# Shaping a minibinder against a clostridial acetyltransferase

The target is a GNAT family N-acetyltransferase from Clostridia, possibly one domain of the full protein.

Target sequence: MIKVIELAKNQHLDNCYRILMQSQLGEVYFADKSPMKMMQKGIENKEIYVCLNQQDEILGFLWVELSGTFDKYPYLHMIVIDENVRGKGIGKKLLSHFEEVITSDYDKVFLMVGDFNKRAKRLYEELDYKVVGMIPNFYKEGVTEYLMYKTKDTIE

Starting design, a 90-residue minibinder: KSKEERKEEMKKRFEKAREYLENAFEEVVKDHGLSRALTEAGRNKMDEIYRAYAKKAEKADDEDEENEAYRRFVIEVFLLIYLIQERAKK

Predicted complex (target, then binder):
Amino acid sequence: MIKVIELAKNQHLDNCYRILMQSQLGEVYFADKSPMKMMQKGIENKEIYVCLNQQDEILGFLWVELSGTFDKYPYLHMIVIDENVRGKGIGKKLLSHFEEVITSDYDKVFLMVGDFNKRAKRLYEELDYKVVGMIPNFYKEGVTEYLMYKTKDTIE
Amino acid sequence: KSKEERKEEMKKRFEKAREYLENAFEEVVKDHGLSRALTEAGRNKMDEIYRAYAKKAEKADDEDEENEAYRRFVIEVFLLIYLIQERAKK
């Protein structure tokens, strides 16, 4: 049961780190390097949002860069769900919060998704994200990243 | 790895991505018949973005800052190419 989605605080860092490192994203992107310093900066820059249950336990988090490219389009850097609570629609609720609350003033949003992450890519496609382009070996050798976007003016 | 080895690897990543993105832009030029003026403006802007972020990565204190500069470089060039392509469709 989701209580609230709110900006992460320093006290959330260790648990967000653990959730990320236990995920497929952690396995693929961070096996050889720690994201801890990067995540700390993300919290300090007010870019990370945590999803909390009634016991204030972290169910997942999302990472948004509102001043993304050209200071015009938000970029969804990461969305990560605690492995123990997957399959309960938390990812879709985090994406709804991203689209409807965090980026409410923007008509377009962008993200990248690695080719190994087929479940996330299918979810984005179900939510009307379109592939804009792809770049092989962008962050990790052997991984192709899909750049996707959504125009939110279709609310009507 | 030494700091200098990481900087050299990052420089190679920037150059590889630059080449890929330049080829992607040239496909847009060809496919949409962009004017000479728009093509030159696009190339100049891509080069400007490349130099700014490559310089930022060279001056970065640690690997996370280097990776952020690299990511922003690639995203901004892709978005530039996308926006030019969308404009050409009109």

The binder lays its third helix across the target's strands and neighboring loops. Its Val74, Ile75, Phe78, Leu79 and Tyr82 meet a largely hydrophobic surface that includes target Phe70, Phe110, Met112, Ile135 and Leu147. Binder Arg71 and Arg72 form salt bridges with target Glu65, while Arg13 and Tyr20, on the first helix, hydrogen-bond to the target backbone.

All structures and binding outcomes here are computed, not measured. Each variant is built on the best design so far, called the working design, and compared with it.

## 1. Asn67 to Gln and Arg71 to Glu

Changing Asn67 to Gln and Arg71 to Glu, both on the third helix, is expected to hurt. Position 67 only grazes the target either way. Glu71 still touches target Phe138 but gives up arginine's salt bridge to Glu65 and its contacts with Tyr75 and His77. Those losses may matter, though neither change is tested alone.

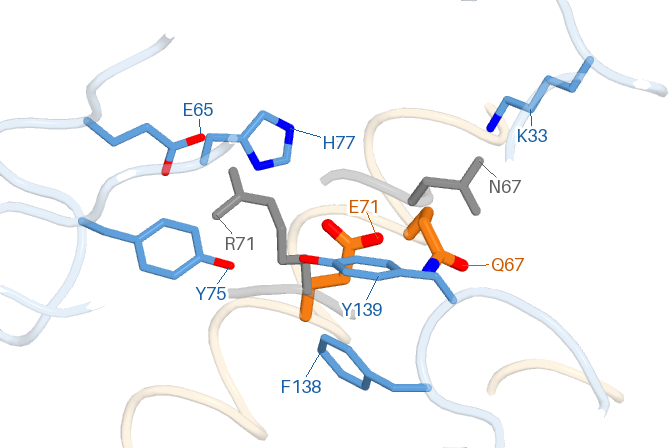
Binder Arg71 to Glu and Asn67 to Gln near target Lys33, Glu65 and Phe138, with old side chains gray, new ones orange and target residues blue. In every panel, a dashed line is a polar contact in that particular model; some don't hold up in repeat predictions, and the text doesn't count them.

## 2. Glu65 to Ser and Leu79 to Asp

With Glu65 changed to Ser and Leu79 to Asp, the binder is far less likely to bind, by the model, which cannot place it reliably. The binder's Glu65 has no lasting contact to lose, whereas Leu79 rests against target Thr69, Phe70 and Phe110. Putting a charge among those rings is the likelier problem, although the pairing leaves that unproven.

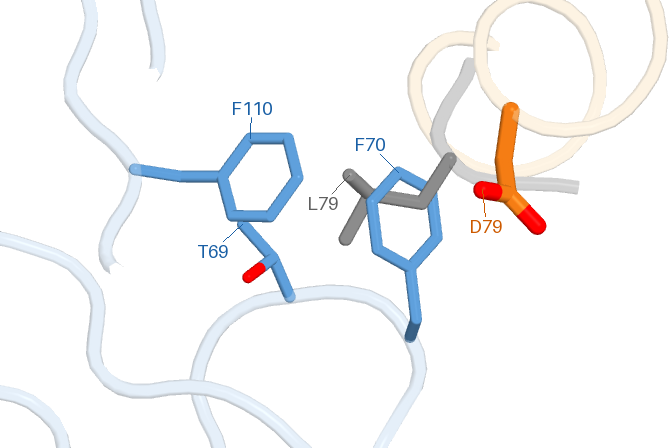
Binder Leu79 to Asp beside target Thr69, Phe70 and Phe110.

## 3. Glu68 to Arg

Swapping Glu68 for Arg comes out ahead in the prediction. The glutamate, early in the third helix, makes no consistent contact. Arginine reaches target Glu47 and Glu65 and forms salt bridges with both, suggesting that a long, positive side chain suits this acidic patch. Arg68 joins the working design.

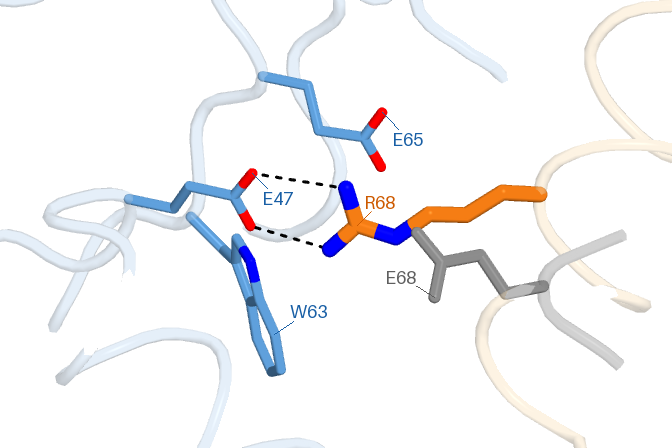
Binder Glu68 to Arg with target Glu47, Trp63 and Glu65.

## 4. Lys16 to Leu

Replacing Lys16 with Leu leaves the prediction about level. On the first helix, the lysine merely brushes target Asn137 and Glu141, and leucine keeps no regular contact. There seems to be little at stake here, and Lys16 stays.

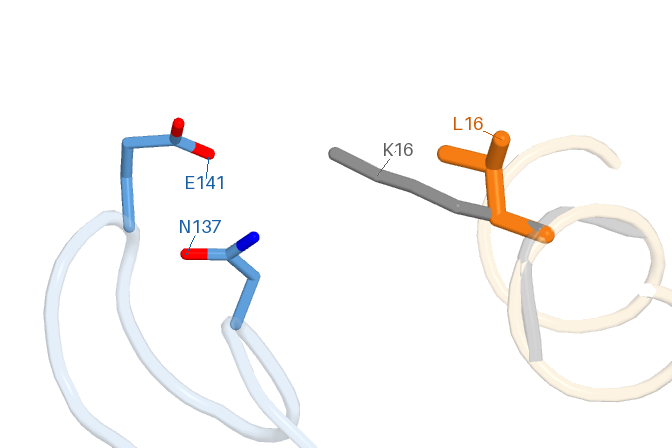
Binder Lys16 to Leu near target Asn137 and Glu141.

## 5. Leu79 to Tyr

Leu79 to Tyr is expected to help a great deal. Tyrosine keeps leucine's contacts with target Phe70 and Phe110 and extends to Lys108 and Tyr149. Its broad ring probably covers this aromatic surface more fully, while its hydroxyl can tolerate a polar edge. That also fits the poor showing of the variant carrying a small, charged aspartate here. Tyr79 is carried forward.

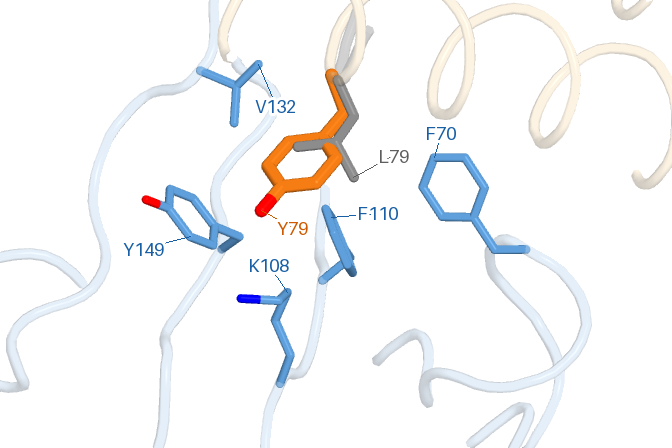
Binder Leu79 to Tyr among target Phe70, Lys108, Phe110 and Tyr149.

## 6. Arg71 to Met

When Arg71 becomes Met, the design falls behind in the prediction. Methionine preserves the packing against target Tyr75 and Phe138 but cannot form the salt bridge to Glu65. Nonpolar contact alone appears insufficient at this position, so the arginine remains.

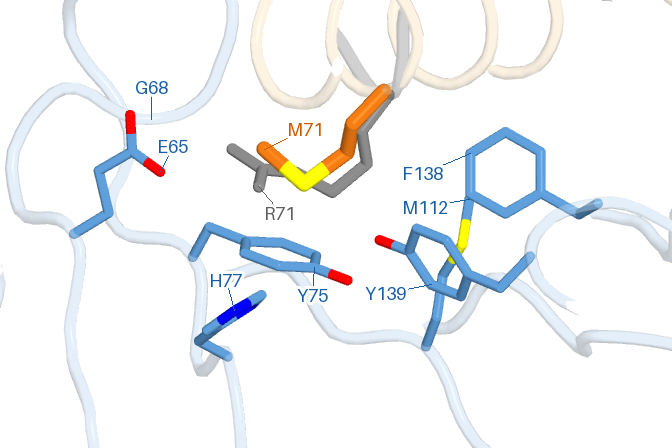
Binder Arg71 to Met near target Glu65, Tyr75 and Phe138.

## 7. Glu76 to Ser

Shortening Glu76 to Ser makes binding less likely, by the model. Both residues touch target Phe70, but only glutamate hydrogen-bonds to its backbone. Binder Arg72 also loses its bond to the backbone of target Gly68. A new salt bridge from binder Lys56 to target Asp71 apparently does not make up for the looser hold on this loop. Glu76 is retained.

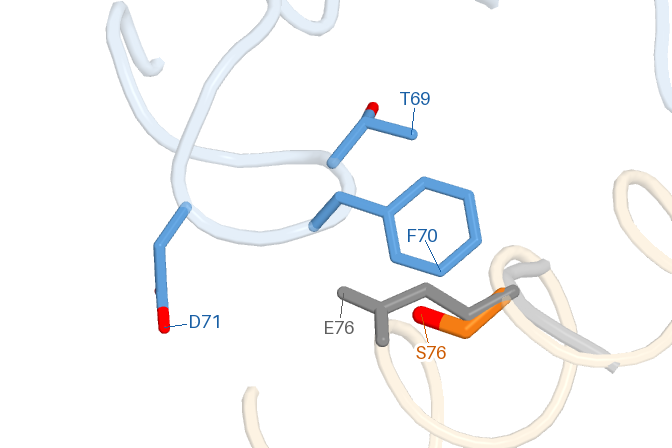
Binder Glu76 to Ser beside target Thr69, Phe70 and Asp71.

## 8. Arg68 to Asp

Turning Arg68 into Asp is expected to hurt. The salt bridges to target Glu47 and Glu65 disappear, and a negative charge now sits close to Glu65. Nearby, binder Arg72 changes partners and Glu76 loses its backbone bond. As with the original glutamate, an acid seems a poorer match here than arginine, which stays.

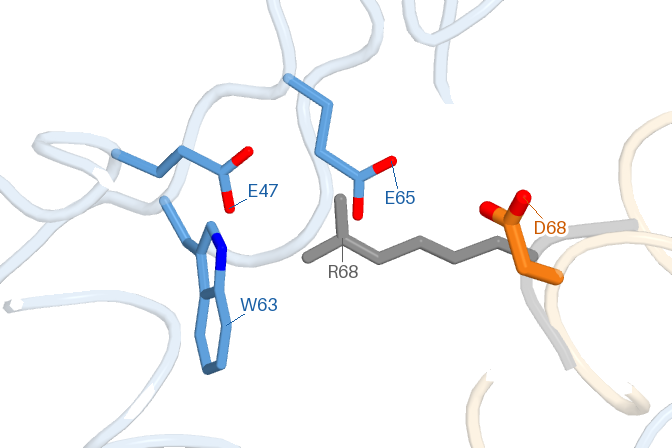
Binder Arg68 to Asp with target Glu47, Trp63 and Glu65.

## 9. Ile75 to Thr and Phe78 to Leu

Together, Ile75 to Thr and Phe78 to Leu come out ahead in the prediction. Isoleucine touches target Tyr75, Phe110, Met112 and Leu147, of which threonine keeps only Leu147. Leu78 meets target Gly133, Met134 and Leu147, just as phenylalanine does. Binder Arg72 adds a salt bridge to target Asp71.

The reduced packing does not explain the gain. Smaller side chains may let the helix settle more comfortably, but neither change can take the credit alone. Both enter the working design.

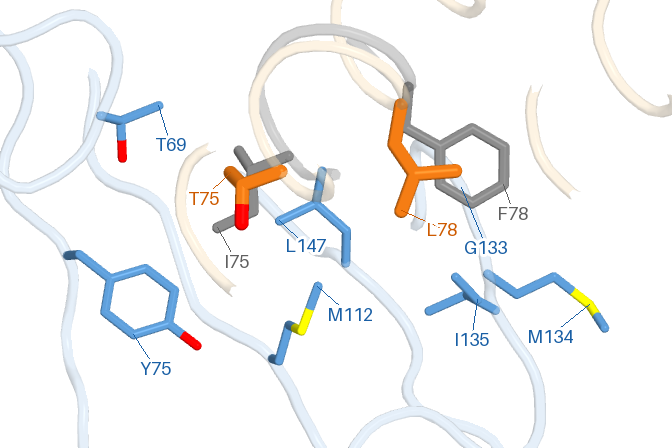
Binder Ile75 to Thr and Phe78 to Leu near target Tyr75, Met112, Met134 and Leu147.

## 10. Arg72 to Glu

Reversing a charge with Arg72 to Glu makes little predicted difference. The salt bridges to target Glu65 and Asp71 go, and the new acid lies near Asp71. In return, it hydrogen-bonds to the backbone of target Thr69 and Phe70. The two ways of holding this loop may roughly balance, and the working design keeps Arg72.

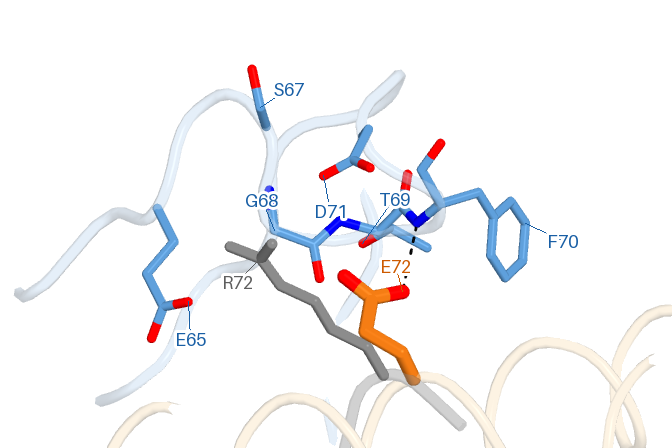
Binder Arg72 to Glu near target Glu65, Thr69, Phe70 and Asp71.

## 11. Val74 to Leu and Thr75 to Phe

The variant combining Val74 to Leu with Thr75 to Phe lands far behind in the prediction. Leu74 has the same target partners as valine, Ile135 and Phe138. Phe75 reaches beyond Leu147 to target Thr69, Phe70, Tyr75 and Met112, so a lack of contact is not the trouble. Extra bulk may crowd the middle of the interface, consistent with variant 9, though either change could be responsible. Neither is kept.

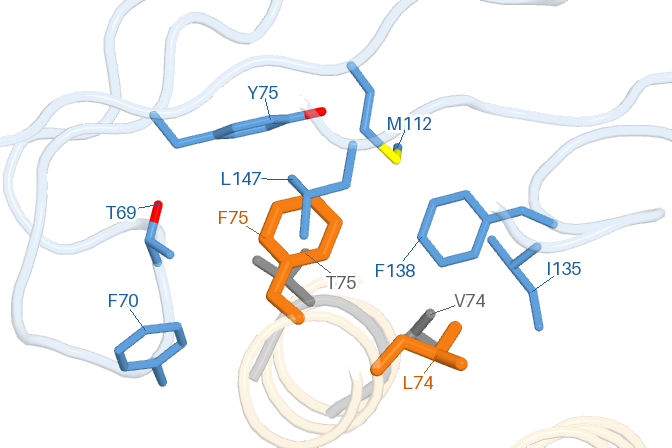
Binder Val74 to Leu and Thr75 to Phe among target Phe70, Tyr75, Met112, Ile135 and Phe138.

## 12. Tyr70 to Lys

By the model, Tyr70 to Lys is about as likely to bind as the working design. Lysine still lies against target Phe138, presumably through its hydrocarbon stem, but lacks tyrosine's hydrogen bond to that residue's backbone. The bond looks dispensable, though with no gain on offer Tyr70 stays.

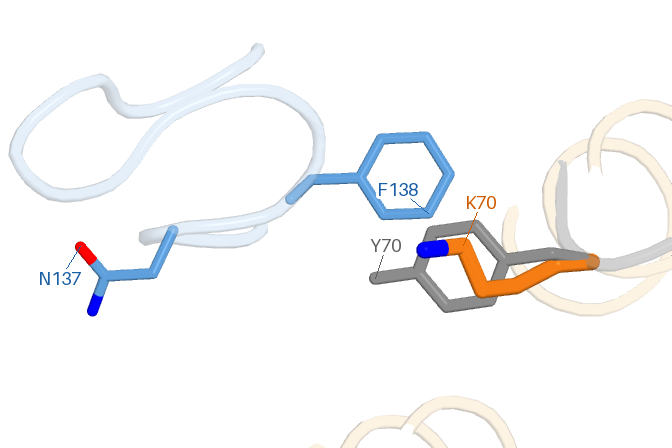
Binder Tyr70 to Lys beside target Asn137 and Phe138.

## 13. Tyr70 to Val and Tyr82 to Glu

Pairing Tyr70 to Val with Tyr82 to Glu is expected neither to help nor to hurt. Valine touches target Phe138 without the backbone bond. Toward the end of the third helix, Glu82 keeps contact with target Val132 but loses Tyr149. Neither ring appears essential, and the working design is unchanged.

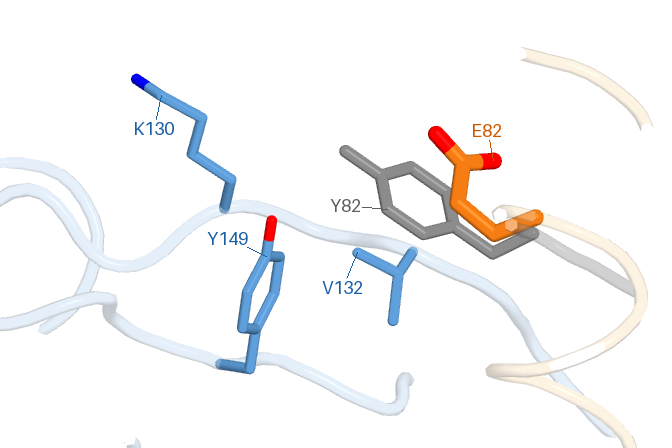
Binder Tyr82 to Glu near target Lys130, Val132 and Tyr149.

## 14. Tyr20 to Ile and Tyr70 to Met

The prediction hardly moves for Tyr20 to Ile together with Tyr70 to Met. Tyr20 hydrogen-bonds to the backbone of target Met134 and lies along Met134, Ile135 and Pro136, while isoleucine reaches only Pro136. Met70 offers target Phe138 packing but no hydrogen bond. This suggests that the first helix's contact here is secondary. Both tyrosines remain.

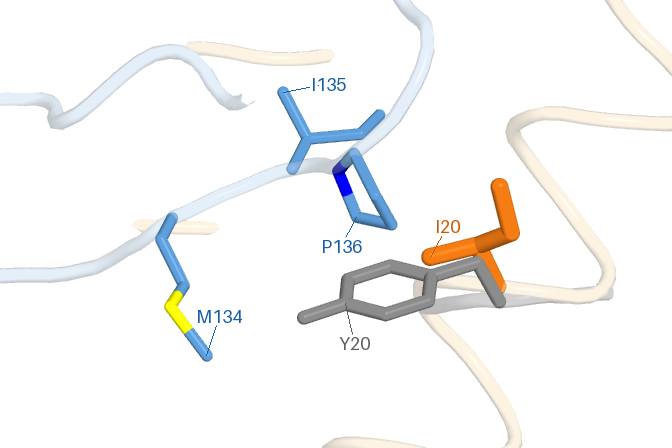
Binder Tyr20 to Ile beside target Met134, Ile135 and Pro136.

## 15. Tyr70 to Gly and Arg71 to Asp

Changing Tyr70 to Gly and Arg71 to Asp comes out roughly even in the prediction. Glycine scarcely reaches target Phe138. The aspartate loses the salt bridge and sits near the like charge of target Glu65, but touches Tyr75 and hydrogen-bonds to Tyr139. Binder Arg13 and Ala17 gain packing against target Phe138, as does Leu21 against Ile135.

These additions may offset the losses. The result also cautions against blaming variant 1 on negative charge alone. The changes are not adopted.

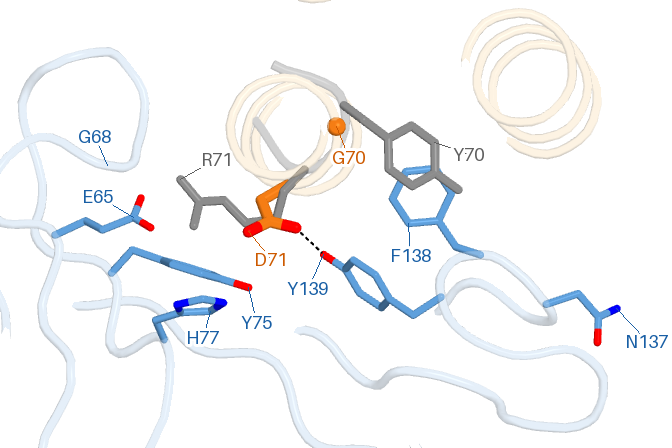
Binder Tyr70 to Gly and Arg71 to Asp near target Glu65, Tyr75, Phe138 and Tyr139.

## 16. Arg71 to His

Arg71 to His leaves the modelled chance of binding much the same. Histidine loses the salt bridge to target Glu65, but keeps the bond to the Gly68 backbone and the packing against Tyr75 and Phe138, and adds a hydrogen bond to Tyr75. Polar bonding may be what histidine and aspartate supply and methionine lacks.

Binder Arg68 also loses its salt bridges, and the contacts do not explain why that costs so little. Arg71 stays.

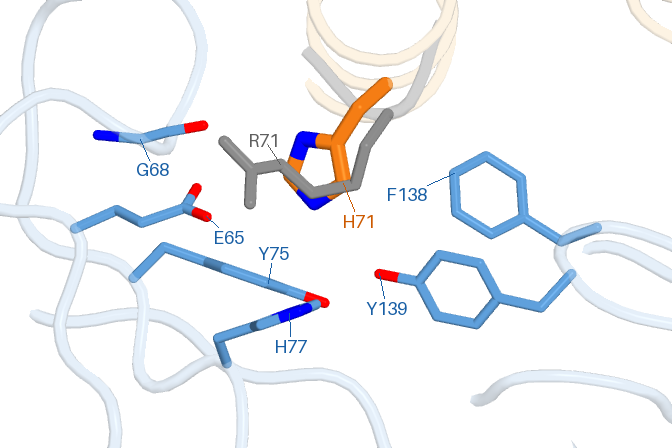
Binder Arg71 to His near target Glu65, Gly68, Tyr75 and Phe138.

## 17. Ala17 to Gly

Trimming Ala17 to Gly has no clear predicted effect. The alanine, on the first helix, only skims target Ile135, and glycine makes no sustained contact. That light touch seems to contribute little, and the alanine is kept.

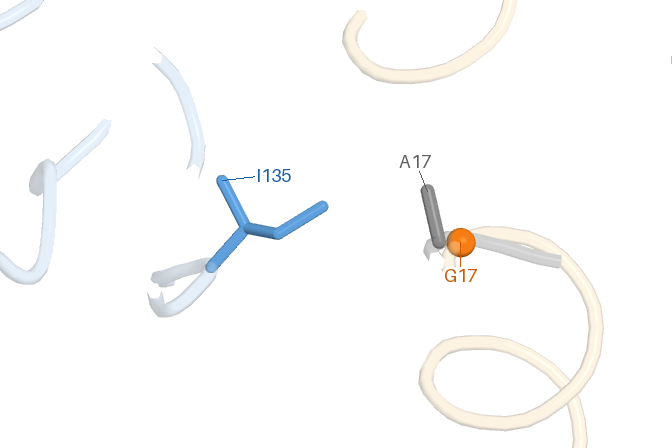
Binder Ala17 to Gly near target Ile135.

## What this target wants from a binder

The best design is variant 9, which carries Glu68 to Arg, Ile75 to Thr, Phe78 to Leu and Leu79 to Tyr. It comes out far ahead of the start in the prediction, with a confidently modelled interface.

Final design: KSKEERKEEMKKRFEKAREYLENAFEEVVKDHGLSRALTEAGRNKMDEIYRAYAKKAEKADDEDEENRAYRRFVTEVLYLIYLIQERAKK

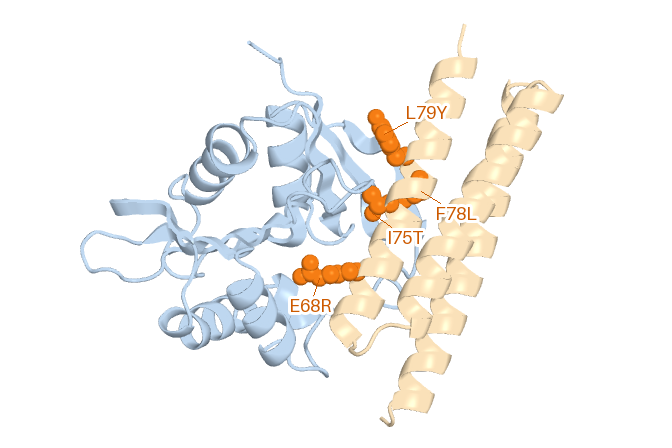
The final complex, with the target pale blue, the binder pale orange and side chains that differ from the start as orange spheres.

The predictions favor an interface carried by the binder's third helix. The clearest preference is for tyrosine at position 79, against target Phe70, Phe110 and Tyr149. In the middle, they favor modest side chains, with Val74, Thr75 and Leu78 facing target Ile135, Leu147 and Met134, although changes there were only tested in pairs.

Among the polar positions, the predictions favor arginine at 68, facing target Glu47 and Glu65, and glutamate at 76, reaching the target's Phe70 backbone. Position 71 seems to need a side chain that makes a salt bridge or hydrogen bond as well as packing. Position 72 accepts either arginine or glutamate, position 70 is broadly tolerant, and the changes tried at 16, 17, 20 and 82 matter little.

The predictions argue against an acid at 68, methionine at 71 and serine at 76. The largest predicted setbacks, both from paired changes, warn against aspartate at 79 and against enlarging 74 and 75 together.